# Fitting a nanobody to a STAS domain

The target is a STAS domain-containing protein from a Deltaproteobacteria bacterium: MAANFRISTRKDADGIHLRLQGDFDGSSAYELLNVLKSRCRGISRVFIHTGRLRSVHPFGLGVFGSNLDFLKNRAVRVVYCGRHAAEISPGVRP

The starting binder is a nanobody: QVQLVESGGGLVQAEGSLRLSCLVSGDTGGAYFMGWYRQAPGKQREFVARIDYDGDTEYADSVRGRFTISKDNSKKTLYLQMGSLQPEDTAVYYCRLYADDVYWGQGTQVTVSS

The site spans a face of the target's strands, the adjoining loops and part of a helix. All structures and binding changes here come from a computer model, not from experiment. Numbering runs sequentially along each chain rather than following an antibody scheme. Substituted residues are always the binder's, and the partners they touch are the target's.

## The binding loops

Round 1. Binder Ala31, in CDR1, makes a backbone-to-backbone hydrogen bond with target Gly82. What does A31G do?

Result: It is predicted to be damaging, and the starting design remains the running best. No reliable pose emerges. Glycine can make the same bond, but may leave this already glycine-rich loop too flexible.

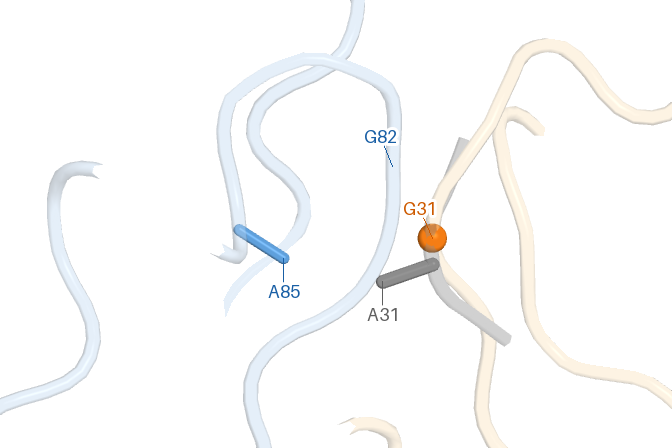
A31G near target Gly82 and Ala85, with the old side chain gray, the new one orange and target residues blue. Throughout, dashed lines are the polar contacts of just the one model drawn; the text goes by what most predictions agree on, which may be fewer bonds.

Round 2. Tyr53 has no stable partner, Glu58 forms a salt bridge with Arg45, Tyr98 hydrogen-bonds to Asp14 and lies against His17 and Phe47, and Ala99's backbone bonds to His49. How does Y53N+E58D+Y98R+A99S fare?

Result: The set is predicted to be damaging and is dropped. The model cannot place the binder confidently. Arginine may suit the ring-lined patch at 98 poorly, though no substitution is isolated.

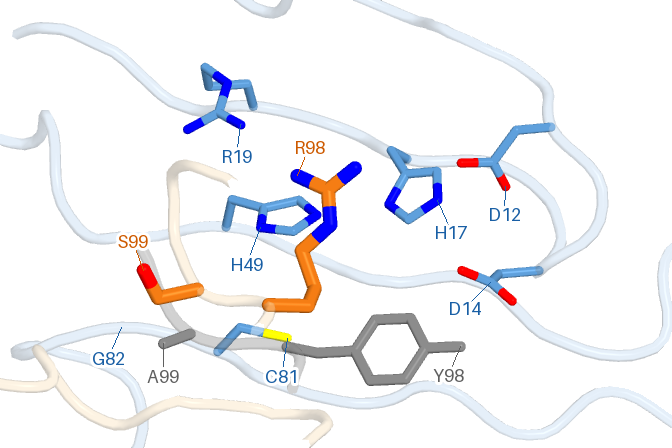
Y98R and A99S near target Asp14, His17 and His49.

Round 3. Gly29's backbone bonds to Arg83's, Asp54 touches Val92, Tyr98 covers His17 and Phe47, and Asp100 pairs with Arg83. What about G29S+D54V+Y98R+D100E?

Result: This too is predicted to be damaging, so nothing carries forward. Docking is again uncertain, and the shared Arg98 is a plausible but unproven cause.

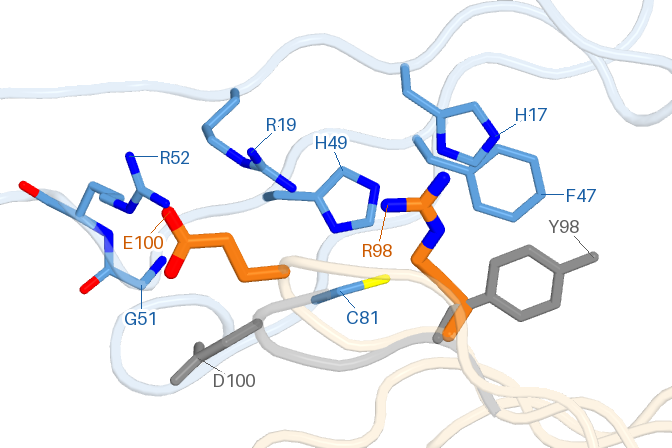
Y98R and D100E overlaid on the earlier pose, near target His17, Arg19 and Phe47.

Round 4. Ala31 and Ala99 bond through their backbones to Gly82 and His49, Tyr98 meets Phe47, and Asp101 pairs with Arg19. What follows from A31G+Y98S+A99H+D101E?

Result: The combination is predicted to be damaging and is discarded. No dependable pose forms. Serine probably covers too little of Phe47, and A31G is already unfavorable alone.

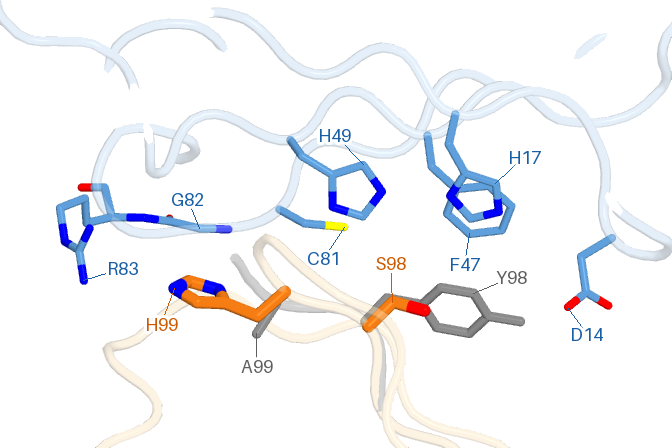
Y98S and A99H overlaid on the earlier pose, near target His17, Phe47 and His49.

## The Phe47 patch and its charged rim

Round 5. Phe33 rests against Phe47 and Val79, Asp54 against Val92, and Tyr98 against His17 and Phe47 while bonding to Asp14. How does F33V+D54K+Y98I compare?

Result: It is predicted to be advantageous and becomes the running best. Ile98 keeps both ring contacts without the hydrogen bond, Val33 grazes Val79, and Lys54 bonds to Ser89. Binder Arg50 shifts onto Phe47 and Asp100 gains bonds to Arg19 and Gly51, although Asp52 loses its salt bridge with Arg77. Smaller hydrophobic side chains may let the surfaces settle together, but credit belongs to the set.

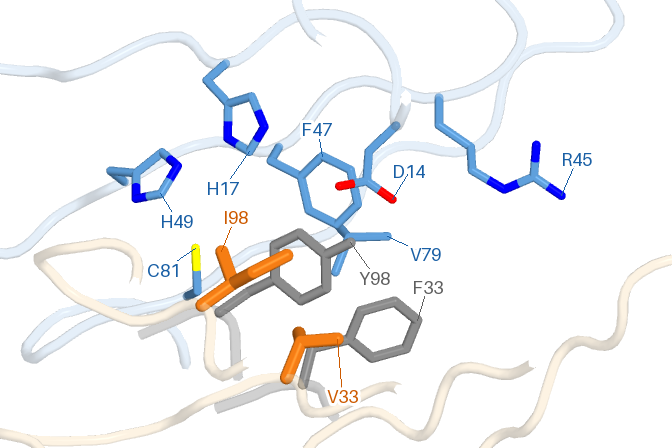
Y98I and F33V near target His17, Phe47 and Val79.

Round 6. Arg50 pairs with Asp14, Ile98 contacts His17 and Phe47, Asp100 bonds to Arg19, Gly51 and Arg83, and Asp101 pairs with Arg19. What does R50H+I98L+D100W+D101I bring?

Result: Predicted to be severely damaging, it is set aside. The binder finds no clear position, probably because several charge pairings and polar bonds are removed together.

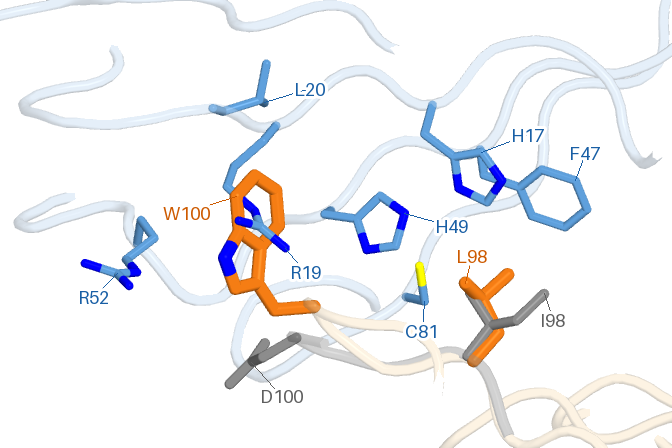
D100W and I98L overlaid on the earlier pose, near target Arg19, Phe47 and His49.

Round 7. Gly30 brushes Gly82 and Arg83, Arg96 forms salt bridges with Asp12 and Asp14, and Asp101 forms one with Arg19. How does G30V+R96H+D101G fare?

Result: The trio is predicted to be very damaging and is not kept. Its pose is unresolved. Histidine is shorter than arginine and mostly neutral, and glycine has no charge, so lost salt bridges are a likely cause.

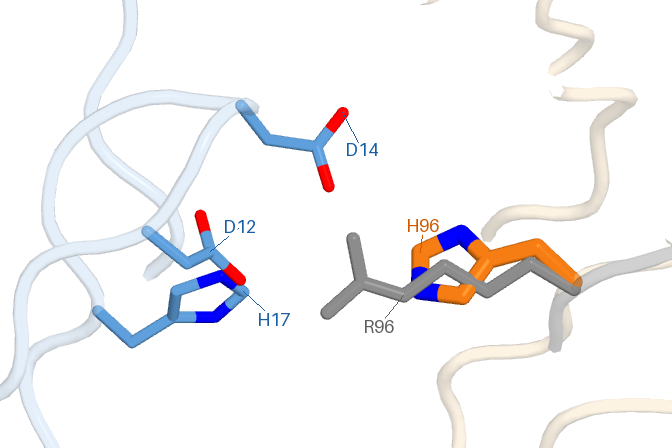
R96H overlaid on the earlier pose, near target Asp12, Asp14 and His17.

Round 8. Ala99 holds target His49 through its backbone. What happens with A99D?

Result: The substitution is predicted to be damaging, and alanine stays. The backbone bond survives, so the contacts do not explain the decline.

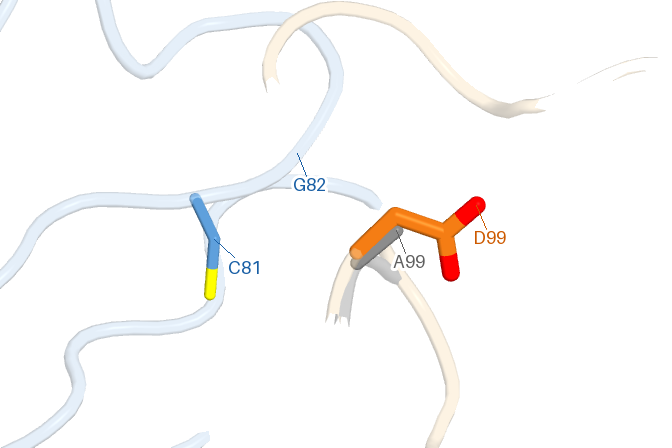
A99D near target Cys81 and Gly82.

## CDR1 and its neighbors

Round 9. Gly29 shares a backbone hydrogen bond with target Arg83. What does G29S do by itself?

Result: It is predicted to be advantageous and joins the running best. Yet Ser29 only skims Gly82 and Arg83, Tyr53 loses its packing with Ala85, and Lys54 loses its bond to Ser89. The contacts offer no explanation; serine may steady the loop.

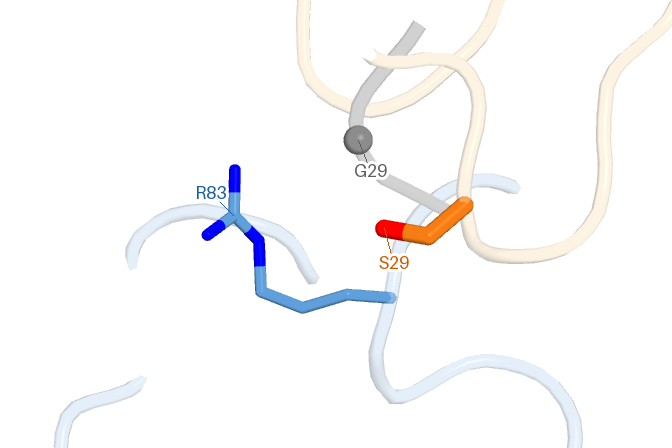
G29S beside target Arg83.

Round 10. Gly30 skims Gly82 and Arg83, Val33 and Ile98 meet Phe47, and Arg50 pairs with Asp14. What about G30F+V33T+R50K+I98L?

Result: This set is predicted to be strongly damaging and is dropped. No trustworthy pose remains. Phenylalanine may crowd the loop, while threonine brings a polar group to a hydrophobic patch.

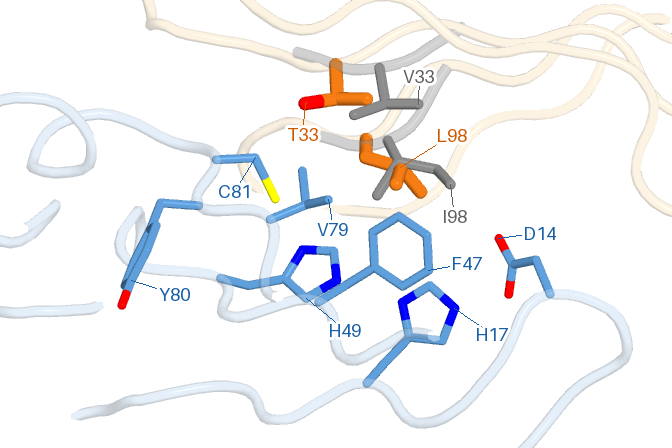
I98L and V33T near target His17, Phe47 and Val79.

Round 11. Ser29 and Gly30 lightly touch Gly82 and Arg83, Arg96 pairs with Asp12 and Asp14, and Ala99 bonds to His49. How does S29L+G30W+R96Y+A99P compare?

Result: It is predicted to be highly damaging, leaving the running best unchanged. Placement is uncertain. Tyrosine cannot form the salt bridges, proline lacks a backbone NH, and the added CDR1 bulk may not fit.

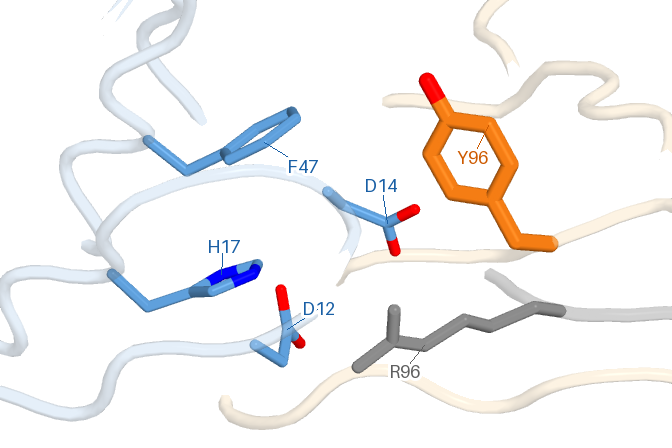
R96Y near target Asp12 and Asp14.

Round 12. Ser29 grazes Gly82 and Arg83, Val33 meets Phe47, Tyr53 brushes Val79, Tyr80 and Ser89, and Glu58 pairs with Arg45. What follows from S29G+V33L+Y53N+E58D?

Result: Predicted to be severely damaging, the set is discarded. The model settles on no pose. The round 9 substitution is undone, and the shorter aspartate may struggle to reach Arg45.

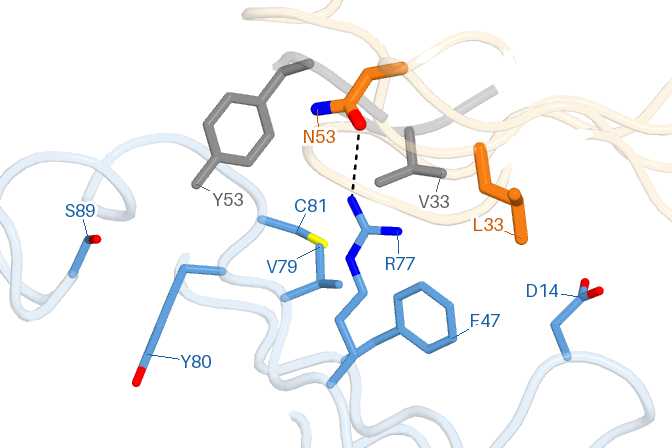
V33L and Y53N near target Phe47, Val79 and Ser89.

Round 13. Ala31 still bonds to Gly82's backbone, now with serine at binder position 29. What does A31G do here?

Result: It is again predicted to be damaging and is not kept. This time the bond persists, so loop flexibility is a likelier cause than a lost contact.

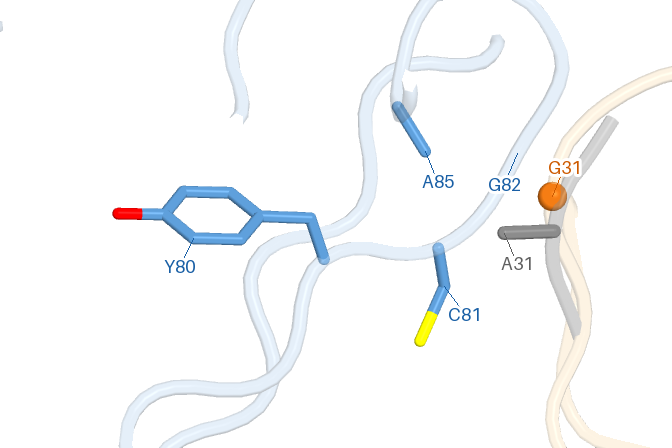
A31G near target Cys81, Gly82 and Ala85.

## The helix and the strand face

Round 14. Tyr53 lightly touches Val79, Tyr80 and Ser89, Ile98 lies against His17 and Phe47, and Ala99 bonds to His49. How does Y53W+I98L+A99P fare?

Result: The combination is predicted to be very damaging and is dropped. Trp53 bonds to Tyr80's backbone and covers Ala85, Ala86 and Ser89. However, Leu98 loses His17, Pro99 loses the His49 bond, and Asp100 gives up its salt bridge and hydrogen bond to Arg83. The CDR3 losses probably outweigh the gains.

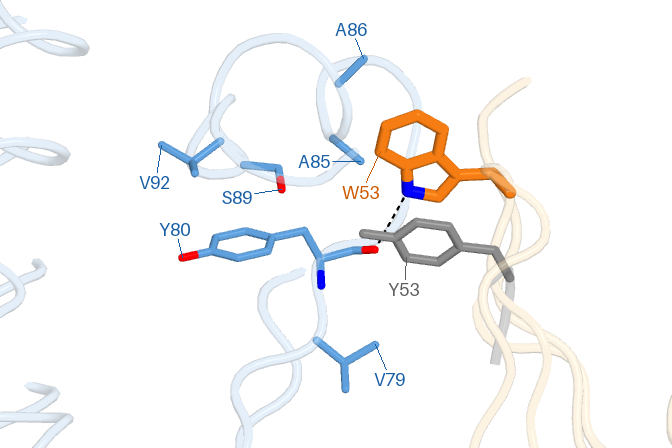
Y53W near target Tyr80, Ala85, Ala86 and Ser89.

Round 15. Ala31 bonds to Gly82, Tyr32 has no stable partner, Tyr53 skims Val79, Tyr80 and Ser89, and Ala99 bonds to His49. What does A31G+Y32P+Y53F+A99D bring?

Result: It is predicted to be strongly advantageous and becomes the running best. Phe53 nestles against Ala85 and Ala86, both backbone bonds persist, and Ser29 now bonds to Gly82 and presses against it and Arg83. Binder Arg50 loses its Asp14 salt bridge, and Asp100 its bond to Gly51. A31G and A99D are each unfavorable alone, so context matters: Pro32, still without a partner, may stiffen CDR1, while phenylalanine suits the nonpolar alanines. Neither effect is isolated.

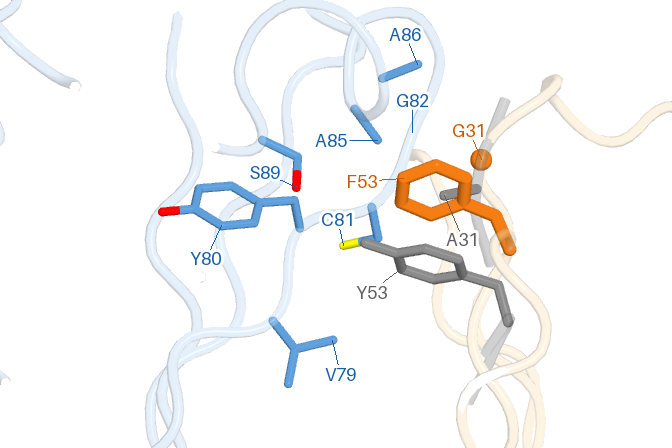
A31G and Y53F near target Gly82, Ala85 and Ala86.

Round 16. Ile98 contacts Asp14, His17, Phe47 and Cys81. What happens with I98P?

Result: It is predicted to be severely damaging, so isoleucine stays. No credible pose emerges. Proline probably both distorts CDR3 and leaves the patch underfilled.

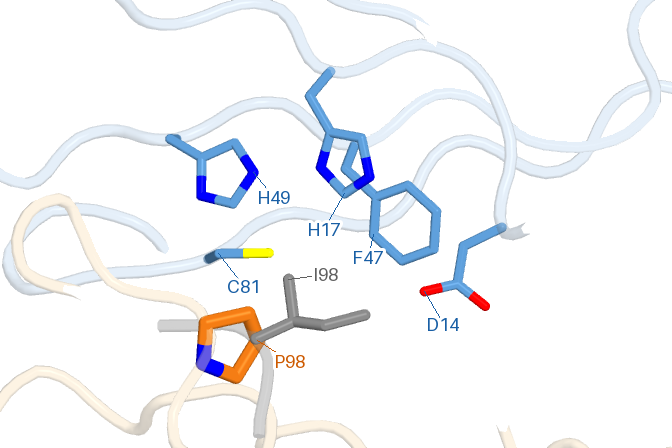
I98P near target Asp14, His17, Phe47 and Cys81.

## What this target wants

The best design comes from round 15 and carries G29S+A31G+Y32P+F33V+Y53F+D54K+Y98I+A99D: QVQLVESGGGLVQAEGSLRLSCLVSGDTSGGPVMGWYRQAPGKQREFVARIDFKGDTEYADSVRGRFTISKDNSKKTLYLQMGSLQPEDTAVYYCRLIDDDVYWGQGTQVTVSS

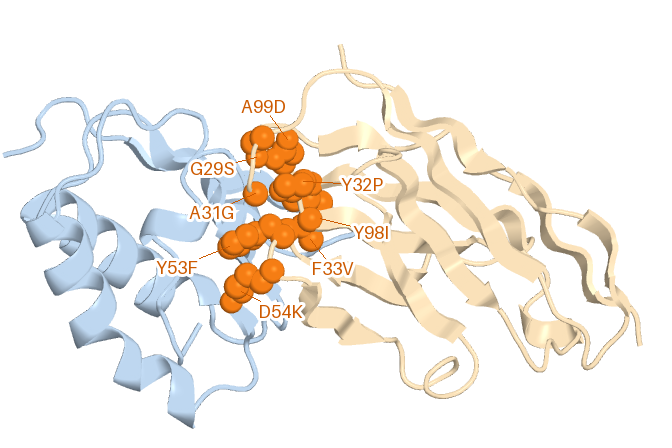
The whole complex, with the target pale blue, the binder pale orange and side chains that differ from the start as orange spheres.

Its predicted interface is far better than the starting one, though only moderately confident.

The predictions favor a compact hydrophobic center: binder Ile98 against target His17, Phe47 and Cys81, Val33 against Val79, and Phe53 against the helix's Ala85 and Ala86. Around it they favor complementary charges, with binder Arg96 facing Asp12 and Asp14, Glu58 facing Arg45 and Arg77, Asp100 facing Arg83, and Asp101 facing Arg19. Binder positions 31 and 99 contribute backbone bonds to target Gly82 and His49, supported by a small serine at 29.

They disfavor proline at binder position 98 and, in these designs, A31G or A99D alone. Larger residues at 30, proline at 99, leucine, arginine or serine at 98, and uncharged replacements at 96, 100 or 101 also look best avoided, though they are tested only in combinations.